Mutating an antibody Fv against a bacterial acetyltransferase

The starting design is an antibody Fv modelled against a bacterial acetyltransferase, mostly on its loops.

Target sequence: MTNFIHPSVNLSMVDVGLGIYIQESVIVQASAKLCNNCSIHIGALVAHESVIGESTFIAHAASISGCCEVGSCCFIGTNSTILPRIKIGNYVTIGAGCVVINDIPDYAVVVGNPGKIIRYNKF

Starting design: VH: QVQLVQSGAEVKKPGASVKVSCKASGYTFTQSIVHWVRQAPGQGLEWMGRIIVKFGVTKYAPRLQDRVTMTRDTSTSTVYMELSSLRSEDTAVYYCASTFGPDEYWGQGTTVTVSS VL: DVVMTQSPLSLPVTLGQPASISCKSSQSSGGFSGIGTLNWFQQRPGQSPRRLIYQGSNRDPGVPDRFSGSGSGTDFTLKISRVEAEDVGVYYCLQNYFMENLFGQGTRLEIK

Here is the predicted structure of the unmutated complex.
């Protein structure tokens, strides 16, 4: 598995898996963990001690606050905001511009400010 | 029709290991999350852990993390739970429970008896 | 350590009467409310558990509308508006808190 990480991104203090794709201007703070096959797009922020599960896609300008736990196979929408210490389950979709203020269960689709569950993913 | 069919009852001695299987059918197994829950005689439910089937990624209850292992075989649509260093207090009915989107399915349970 | 506490532990009820089961968490889940992580389960005698309520108040398919869930923060309630014979069993709450899943100790519902 090969990582494709833009040279502007410093991951020296981050626990990084394999198959990672990171675009320019992404900031990942110290003690964060990026599990295998994550994609992090332009200008997204992953604050300190946050964990991003396998195959999660973080869209551009999304902001994940400190000490969050984001599960596997999630889509974190463009310009969304996740408050500190939030747990997001697996197979979750966070809509663009969403502000997540509560923990989110597996499979949920969340939109709005404040974020509300509008349905569950069916694959 | 969705089914989770678990392996048969087991009798084990203290210090041994047990491996319970849970075979899924009738839904997209690889997109599911499988939990294991046990229930000692006359007692409540205890969550043991879960496995994200697609990647085999696990999380275990802290009380059990040194003794429990969960695996899956996507070719047979089967999840396994192995509990090692068995003690008499591990005597219980062991359930698998699968989540798939908004839906939740339960196996029939597997009785494990640990006796000297 | 997070603890889920149910009350009462035993609940004898006359057929047709309401029942109410409380579940308290020793800590709030993350964010402003824990309601989105609380589930209620029913286990009838001799059967596997089944989920009744998810996210505090949403009924699973096939669950009668006499079952309702409510609550926020650390205090949650399951109500049965009119108890029927088929409602006999043990009821559990479950909260997913910081990647842990914690069941309450159970409430045994019996018909008087």
């Amino acid at each position: 598995m090969t990582n494709f990480i833009h040279p502007s991104v410093n991951l020296s203090m981050v626990d990084v898996g394999l198959g990672i794709y990171i675009q320019e201007s992404v900031i990942v703070q110290a003690s964060a963990k990026l599990c295998n096959n994550c994609s992090i797009h332009i200008g997204a922020l992953v604050a300190h001690e946050s964990v991003i599960g396998e195959s999660t896609f973080i869209a551009h300008a999304a902001s994940i606050s400190g000490c969050c736990e984001v599960g596997s196979c999630c889509f974190i929408g463009t310009n969304s905001t996740i408050l500190p210490r939030i747990k997001i389950g697996n197979y979750v979709t966070i809509g663009a511009g969403c502000v997540v203020i509560n923990d989110i269960p597996d499979y949920a689709v969340v939109v709005g400010n404040p974020g509300k569950i509008i349905r569950y993913n069916k694959f | 029709q969705v089914q989770l069919v678990q392996s048969g009852a087991e009798v084990k001695k203290p210090g041994a290991s047990v491996k319970v299987s849970c075979k899924a059918s009738g839904y997209t197994f690889t997109q599911s999350i499988v939990h294991w829950v046990r229930q000692a005689p006359g007692q409540g439910l205890e969550w043991m852990g879960r496995i994200i089937v697609k990647f085999g990624v696990t999380k275990y209850a802290p009380r059990l993390q040194d003794r429990v292992t969960m695996t899956r075989d996507t070719s047979t649509s089967t999840v396994y739970m192995e509990l090692s260093s068995l003690r008499s207090e591990d005597t219980a009915v062991y359930y698998c429970a699968s989540t798939f989107g908004p839906d939740e399915y339960w196996g029939q349970g597997t009785t494990v008896t640990v006796s000297s | 350590d997070v603890v889920m506490t149910q009350s009462p532990l035993s609940l004898p009820v006359t057929l047709g009467q309401p029942a109410s089961i409380s579940c308290k968490s020793s800590q709030s889940s993350g964010g402003f409310s824990g309601i989105g992580t609380l589930n209620w389960f029913q286990q009838r005698p001799g059967q596997s558990p089944r989920r009744l309520i998810y996210q505090g108040s949403n009924r699973d398919p096939g669950v009668p509308d006499r079952f309702s869930g409510s609550g926020s923060g650390t205090d949650f309630t399951l109500k049965i508006s009119r108890v029927e014979a088929e409602d006999v069993g043990v009821y559990y709450c479950l909260q997913n808190y910081f990647m842990e899943n914690l069941f309450g100790q159970g409430t045994r519902l019996e018909i008087k």

Numbering is sequential along each chain rather than following an antibody scheme. All structures and outcomes here are computed predictions, untested by experiment.

In heavy-chain CDR-H1, Q31 hydrogen-bonds to target Y91 and Y107, while I33 lies against target N90, Y91, D106 and Y107. CDR-H2 covers target E54, S55, C73 and N90, and CDR-H3 reaches target Y107, Y120, K122 and F123. Light-chain CDR-L1 meets target L83 and I101 through D103, light-chain Y54 and Q55 rest on target Y120, and CDR-L3 touches target E69 and K87. Each variant is made from, and compared with, the best design so far, called the incumbent.

1. Problem: Suppose heavy-chain G101P and light-chain F32Y/M99S are introduced. G101 grazes target Y107 and N121, F32 contacts target L83 and I101 and makes a backbone hydrogen bond to N102, and M99 lies against target E69 and K87. What happens to binding? Solution: Predicted binding decreases, so the incumbent stays. P101 meets target Y107, but Y32 only skims target N102 and D103, and the short S99 has no steady partner. Heavy-chain T99 also loses its hydrogen bond to target Y107. These losses probably outweigh the proline's contact.

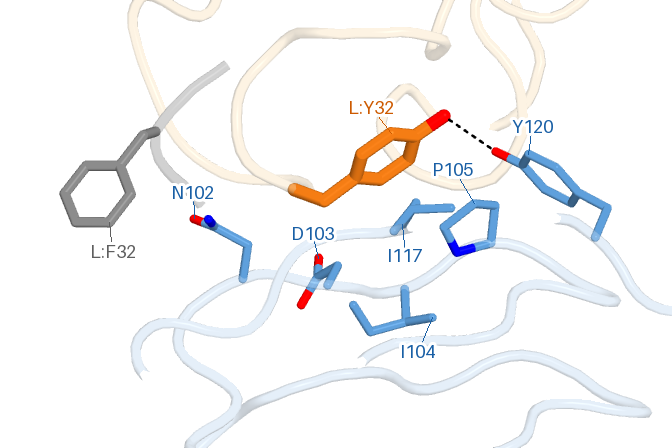
Light-chain F32Y near target N102 and D103, with the old binder laid onto the new pose, the old side chain gray, the new one orange and target residues blue. The close-ups each come from a single predicted structure, whose polar contacts are dashed; a bond that most other predictions lack is treated as absent in the text.

2. Problem: Heavy-chain I52 rests on target N90, and heavy-chain G101 lies at the fringe of target Y107 and N121. Does I52F/G101A disrupt association? Solution: Yes, predicted association is severely disrupted, and the variant is dropped. It has no reliable modelled placement. Both mutations add bulk, so crowding is possible, but neither can be singled out.

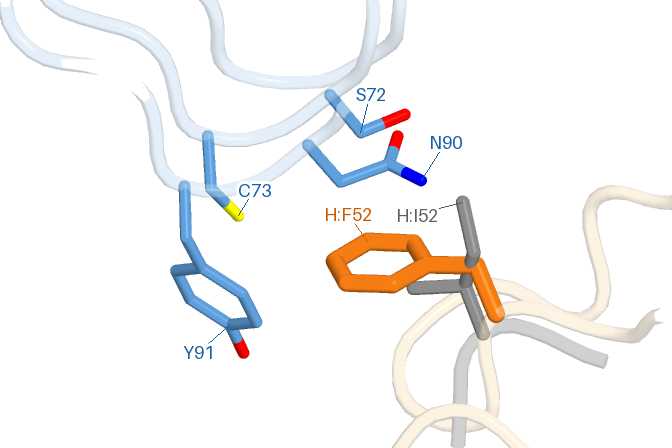
Heavy-chain I52F with target S72, C73, N90 and Y91.

3. Problem: Heavy-chain F55 covers target E54, S55 and C73, while light-chain S29 brushes target D103. Label the heavy-chain F55Y/light-chain S29W variant as gain, loss or neutral. Solution: A large predicted loss, leaving the incumbent in place. Y55 keeps target S55 and C73 but loses E54, W29 only grazes target K87 and D103, and light-chain Q55 leaves target I117. The larger side chains seem to add no useful packing.

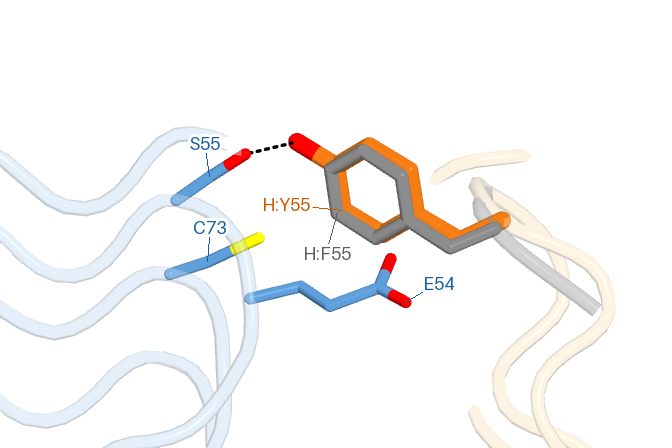
Heavy-chain F55Y with target E54, S55 and C73.

4. Problem: Heavy-chain F100, in CDR-H3, sits against target F123. Describe the change in predicted affinity from F100I. Solution: Predicted affinity rises, and this variant becomes the incumbent. I100 touches the same target residue, so the contacts do not explain the gain. A compact, branched hydrophobic side chain may fit beside F123 more easily than another ring.

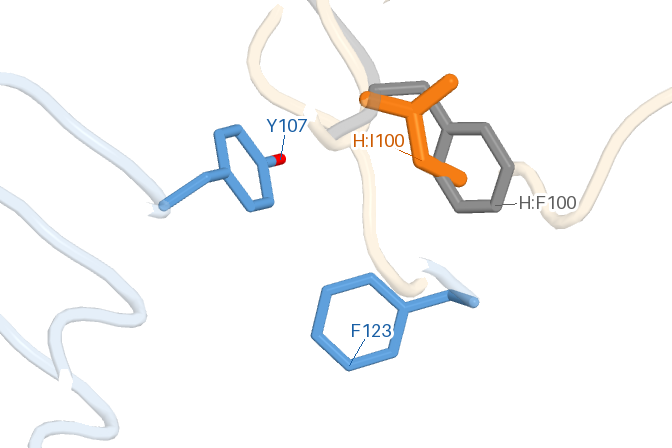
Heavy-chain F100I with target Y107 and F123.

5. Problem: Heavy-chain G101 skims target Y107, Y120 and N121. Light-chain F98, in CDR-L3, nestles against target K87, I88, G89, I104 and P105. Is heavy-chain G101L/light-chain F98W better than, worse than or the same as the incumbent? Solution: Far worse in the prediction, and it is set aside. No dependable binding arrangement emerges. Tryptophan may overfill the phenylalanine's site, or leucine may crowd CDR-H3.

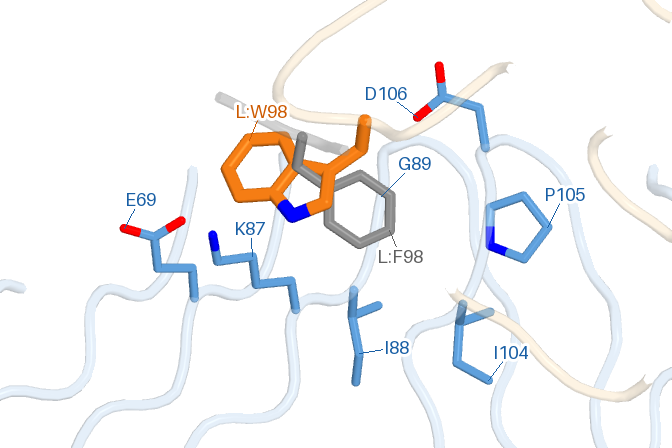
Light-chain F98W with target K87, I88, G89, I104 and P105.

6. Problem: Light-chain F32 touches target I101 and makes a backbone hydrogen bond to N102. What happens to binding with F32Y alone? Solution: Predicted binding stays roughly put, and the incumbent remains. Y32 keeps the I101 contact without the hydrogen bond. Elsewhere, heavy-chain K59 gains a salt bridge to target E69, heavy-chain F55 leaves target S72, and light-chain Q55 trades target I117 for P105. These shifts may cancel, and the added hydroxyl appears tolerated.

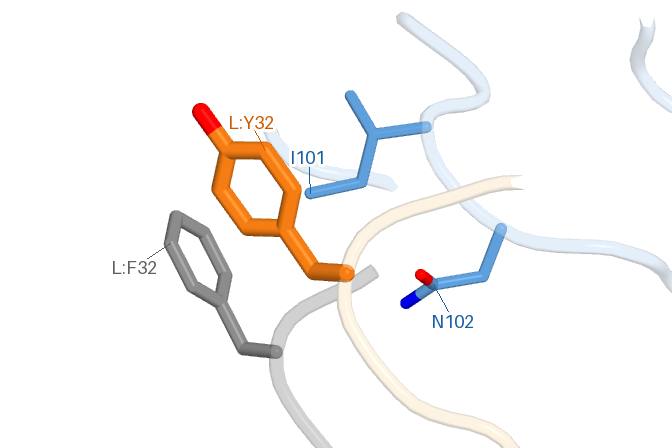
Light-chain F32Y with target I101 and N102.

7. Problem: Heavy-chain I52 contacts target N90, heavy-chain G101 grazes target Y107, Y120 and N121, and light-chain S29 grazes target D103. Does heavy-chain I52V/G101L with light-chain S29L disrupt association? Solution: Yes, predicted association is badly disrupted, and nothing carries forward. The Fv's position becomes uncertain. G101L is shared with variant 5, which makes it a suspect without isolating it.

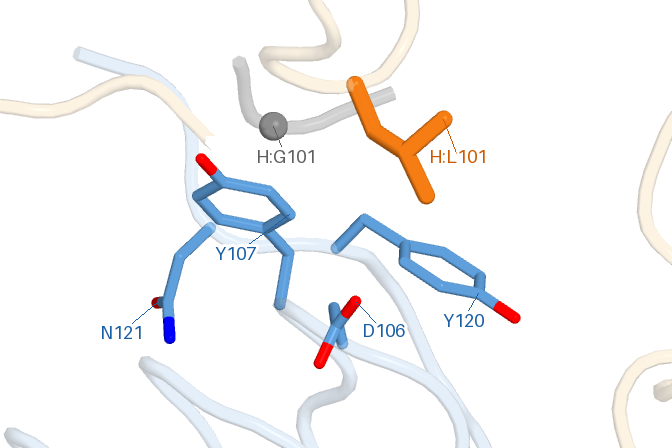
Heavy-chain G101L with target D106, Y107, Y120 and N121.

8. Problem: Heavy-chain I52 lies on target N90, and heavy-chain G101 sits just off target Y107, Y120 and N121. Is I52L/G101P a gain, a loss or neutral? Solution: A predicted loss, so the incumbent holds. L52 spreads over target S72, N90 and Y91, P101 meets target Y107, and heavy-chain R50 gains a hydrogen bond to target N90. However, heavy-chain Q31 loses its hydrogen bond to target Y91, and heavy-chain I33 and F55 leave target N90 and E54, respectively. The new contacts seem to come at the expense of established ones.

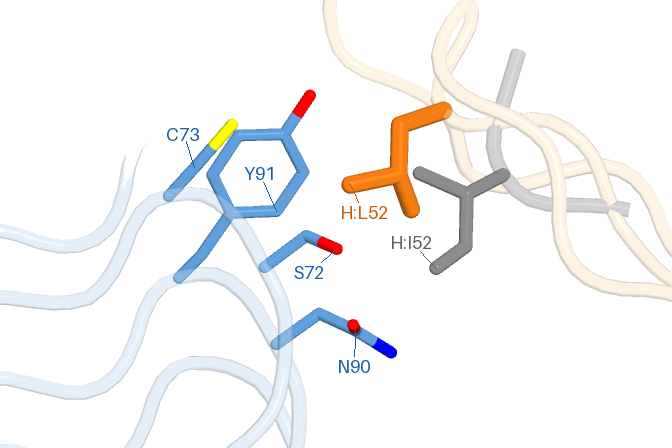
Heavy-chain I52L with target S72, C73, N90 and Y91.

9. Problem: Heavy-chain I52 touches target N90, while light-chain F98 covers target K87 through G89, I104 and P105. How does predicted affinity change with heavy-chain I52E/light-chain F98L? Solution: Predicted affinity falls steeply, and the variant is discarded. No trustworthy complex is modelled. Glutamate may be costly to bury against the target, and leucine may fail to replace the ring's broad contact.

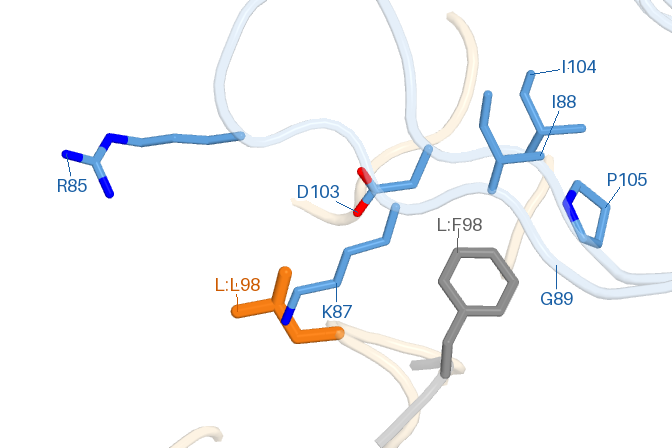
Light-chain F98L near target K87, I88, G89, I104 and P105, with the variant laid onto the earlier design's pose.

10. Problem: Light-chain Y54, a framework residue, rests against target Y120. Is Y54F better than, worse than or the same as the incumbent? Solution: About the same in the prediction, so it is not adopted. F54 keeps the Y120 contact, suggesting that the hydroxyl contributes little. Heavy-chain F55 slips off target E54 and S72 at no evident cost.

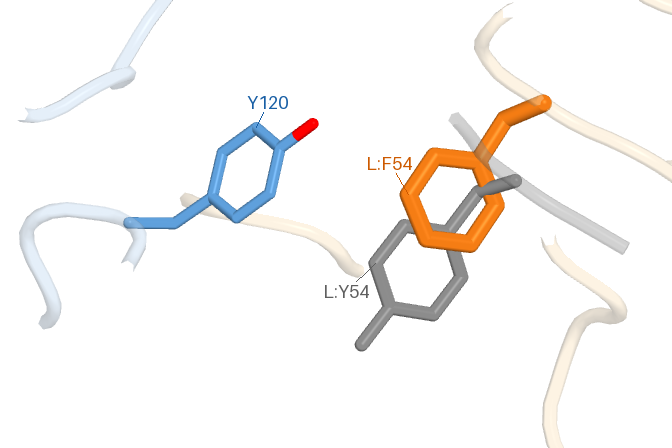
Light-chain Y54F with target Y120.

11. Problem: Heavy-chain T99 makes a backbone hydrogen bond to target Y107, and light-chain Y97 brushes target D103. What happens to binding with heavy-chain T99P/light-chain Y97H? Solution: Predicted binding decreases sharply, and the incumbent stands. The Fv cannot be placed reliably. Proline restricts the backbone and lacks an amide hydrogen, so it could upset the geometry near Y107, though Y97H may contribute.

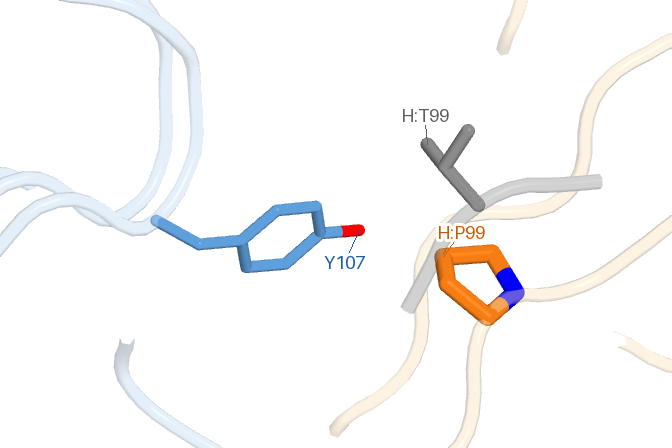
Heavy-chain T99P with target Y107.

12. Problem: Heavy-chain Q31 hydrogen-bonds to target Y91, makes a backbone hydrogen bond to Y107 and touches F123. Heavy-chain P102 lies against target Y120 and K122. Does Q31K/P102L disrupt association? Solution: No, predicted association is promoted, and both mutations join the incumbent. K31 keeps the Y107 and F123 contacts but loses the Y91 bond, while L102 keeps only Y120. The contacts offer no clear explanation. Lysine's long aliphatic stem and leucine may suit these aromatic neighbors, but their effects cannot be separated.

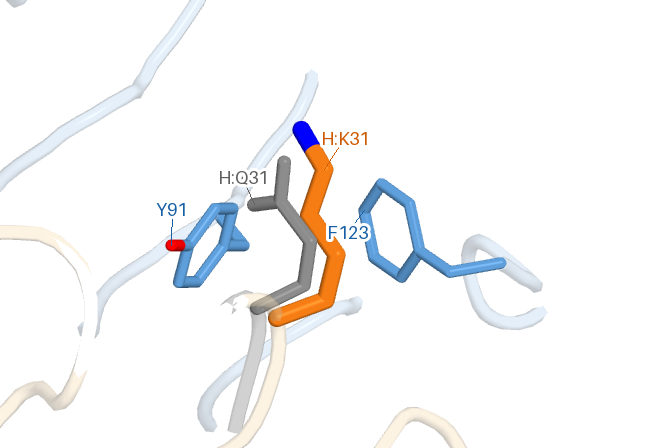
Heavy-chain Q31K with target Y91 and F123.

13. Problem: Light-chain N101, in CDR-L3, has no lasting contact with the target. Label N101L as gain, loss or neutral. Solution: A predicted loss, and the asparagine stays. L101 has no steady partner either, yet light-chain F32 loses its hold on target L83, I101 and N102. Heavy-chain T30 gains a backbone hydrogen bond to target Y91, and light-chain T37 meets target P105. The effect is probably indirect, through a shift in the light-chain loops.

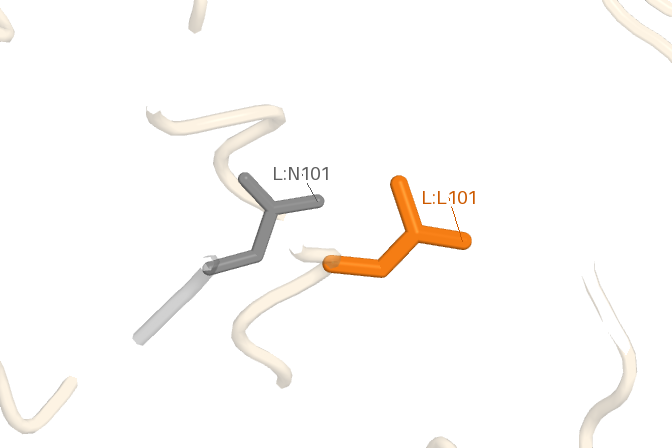
Light-chain N101L, with no target residue close enough to be drawn.

14. Problem: Heavy-chain T28 skims target F123, and heavy-chain F55 contacts target S55 and C73. Light-chain F32 touches target L83 and I101, with backbone hydrogen bonds to I101 and N102. Describe the change in predicted affinity from heavy-chain T28N/F55N with light-chain F32Y. Solution: Predicted affinity rises, making this the incumbent. N28 settles against target F123, N55 touches target E54 and hydrogen-bonds to S72, and heavy-chain K31 now rests on target Y91. Y32 keeps the backbone bonds but loses the packing. A small amide plausibly suits the polar E54 and S72 patch. F32Y alone was about neutral on an earlier incumbent, which points toward the heavy-chain pair without distinguishing between them.

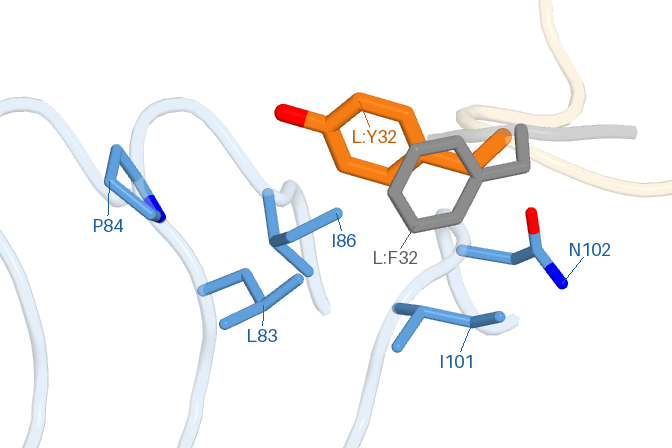
Light-chain F32Y with target L83, I101 and N102.

15. Problem: Heavy-chain N28 rests on target F123, heavy-chain G101 grazes target Y107, Y120 and N121, and light-chain S33 makes a backbone hydrogen bond to target N102. Is heavy-chain N28Y/G101F with light-chain S33R better, worse or the same? Solution: Far worse in the prediction, so the incumbent is kept. F101 spreads across target Y107 and N121 through F123, but Y28 and R33 retain only glancing contact. Heavy-chain I33 gains target Y91 while losing a backbone hydrogen bond to Y107, and heavy-chain I100 leaves target F123. The new ring may displace its neighbors, though the other mutations could also be responsible.

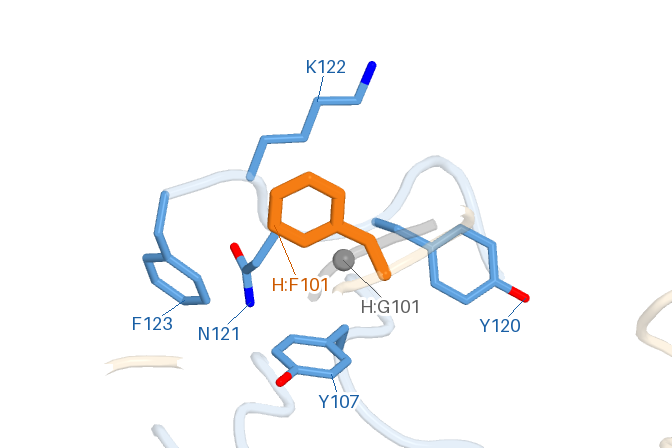
Heavy-chain G101F with target Y107, Y120, N121, K122 and F123.

16. Problem: Heavy-chain L102 lies against target Y120. What happens to binding with L102F? Solution: Predicted binding stays about where it is, and leucine is retained. F102 meets the same tyrosine, suggesting that either hydrophobic side chain serves.

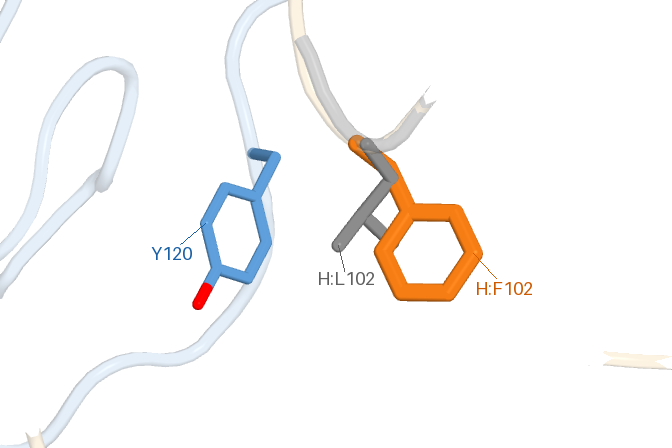
Heavy-chain L102F with target Y120.

The best design overall is variant 14, carrying heavy-chain T28N/Q31K/F55N/F100I/P102L and light-chain F32Y. It is predicted to bind far better than the start, with a confidently modelled interface.

Final design: VH: QVQLVQSGAEVKKPGASVKVSCKASGYNFTKSIVHWVRQAPGQGLEWMGRIIVKNGVTKYAPRLQDRVTMTRDTSTSTVYMELSSLRSEDTAVYYCASTIGLDEYWGQGTTVTVSS VL: DVVMTQSPLSLPVTLGQPASISCKSSQSSGGYSGIGTLNWFQQRPGQSPRRLIYQGSNRDPGVPDRFSGSGSGTDFTLKISRVEAEDVGVYYCLQNYFMENLFGQGTRLEIK

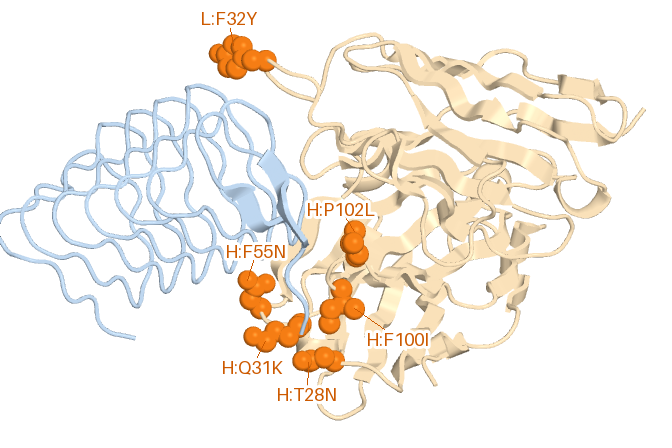
The whole final complex, with the target pale blue, the binder pale orange and side chains that differ from the start as orange spheres.

Against this target, the predictions favor hydrophobic contact with its exposed aromatics: heavy-chain I100 on target F123, and leucine or phenylalanine at heavy-chain 102 on target Y120, which light-chain Q55 also hydrogen-bonds. They favor keeping backbone hydrogen bonds from heavy-chain K31, I33 and T99 to target Y107, and from light-chain Y32 and S33 to the target's I101 and N102 stretch. The preferred design also has isoleucines at heavy-chain 33 and 52 over target N90, and light-chain F98 against target E69 and K87 through G89. Small polar residues appear suitable at heavy-chain 55, beside target E54 and S72, and at heavy-chain 28, although these arrived together.

The predictions argue against replacing heavy-chain G101 or I52 or light-chain F98, putting proline at heavy-chain 99, or enlarging light-chain S29 or S33. Each of these was tried only in combination, so the blame is uncertain. They also favor keeping light-chain N101 over leucine, even though it makes no steady contact with the target.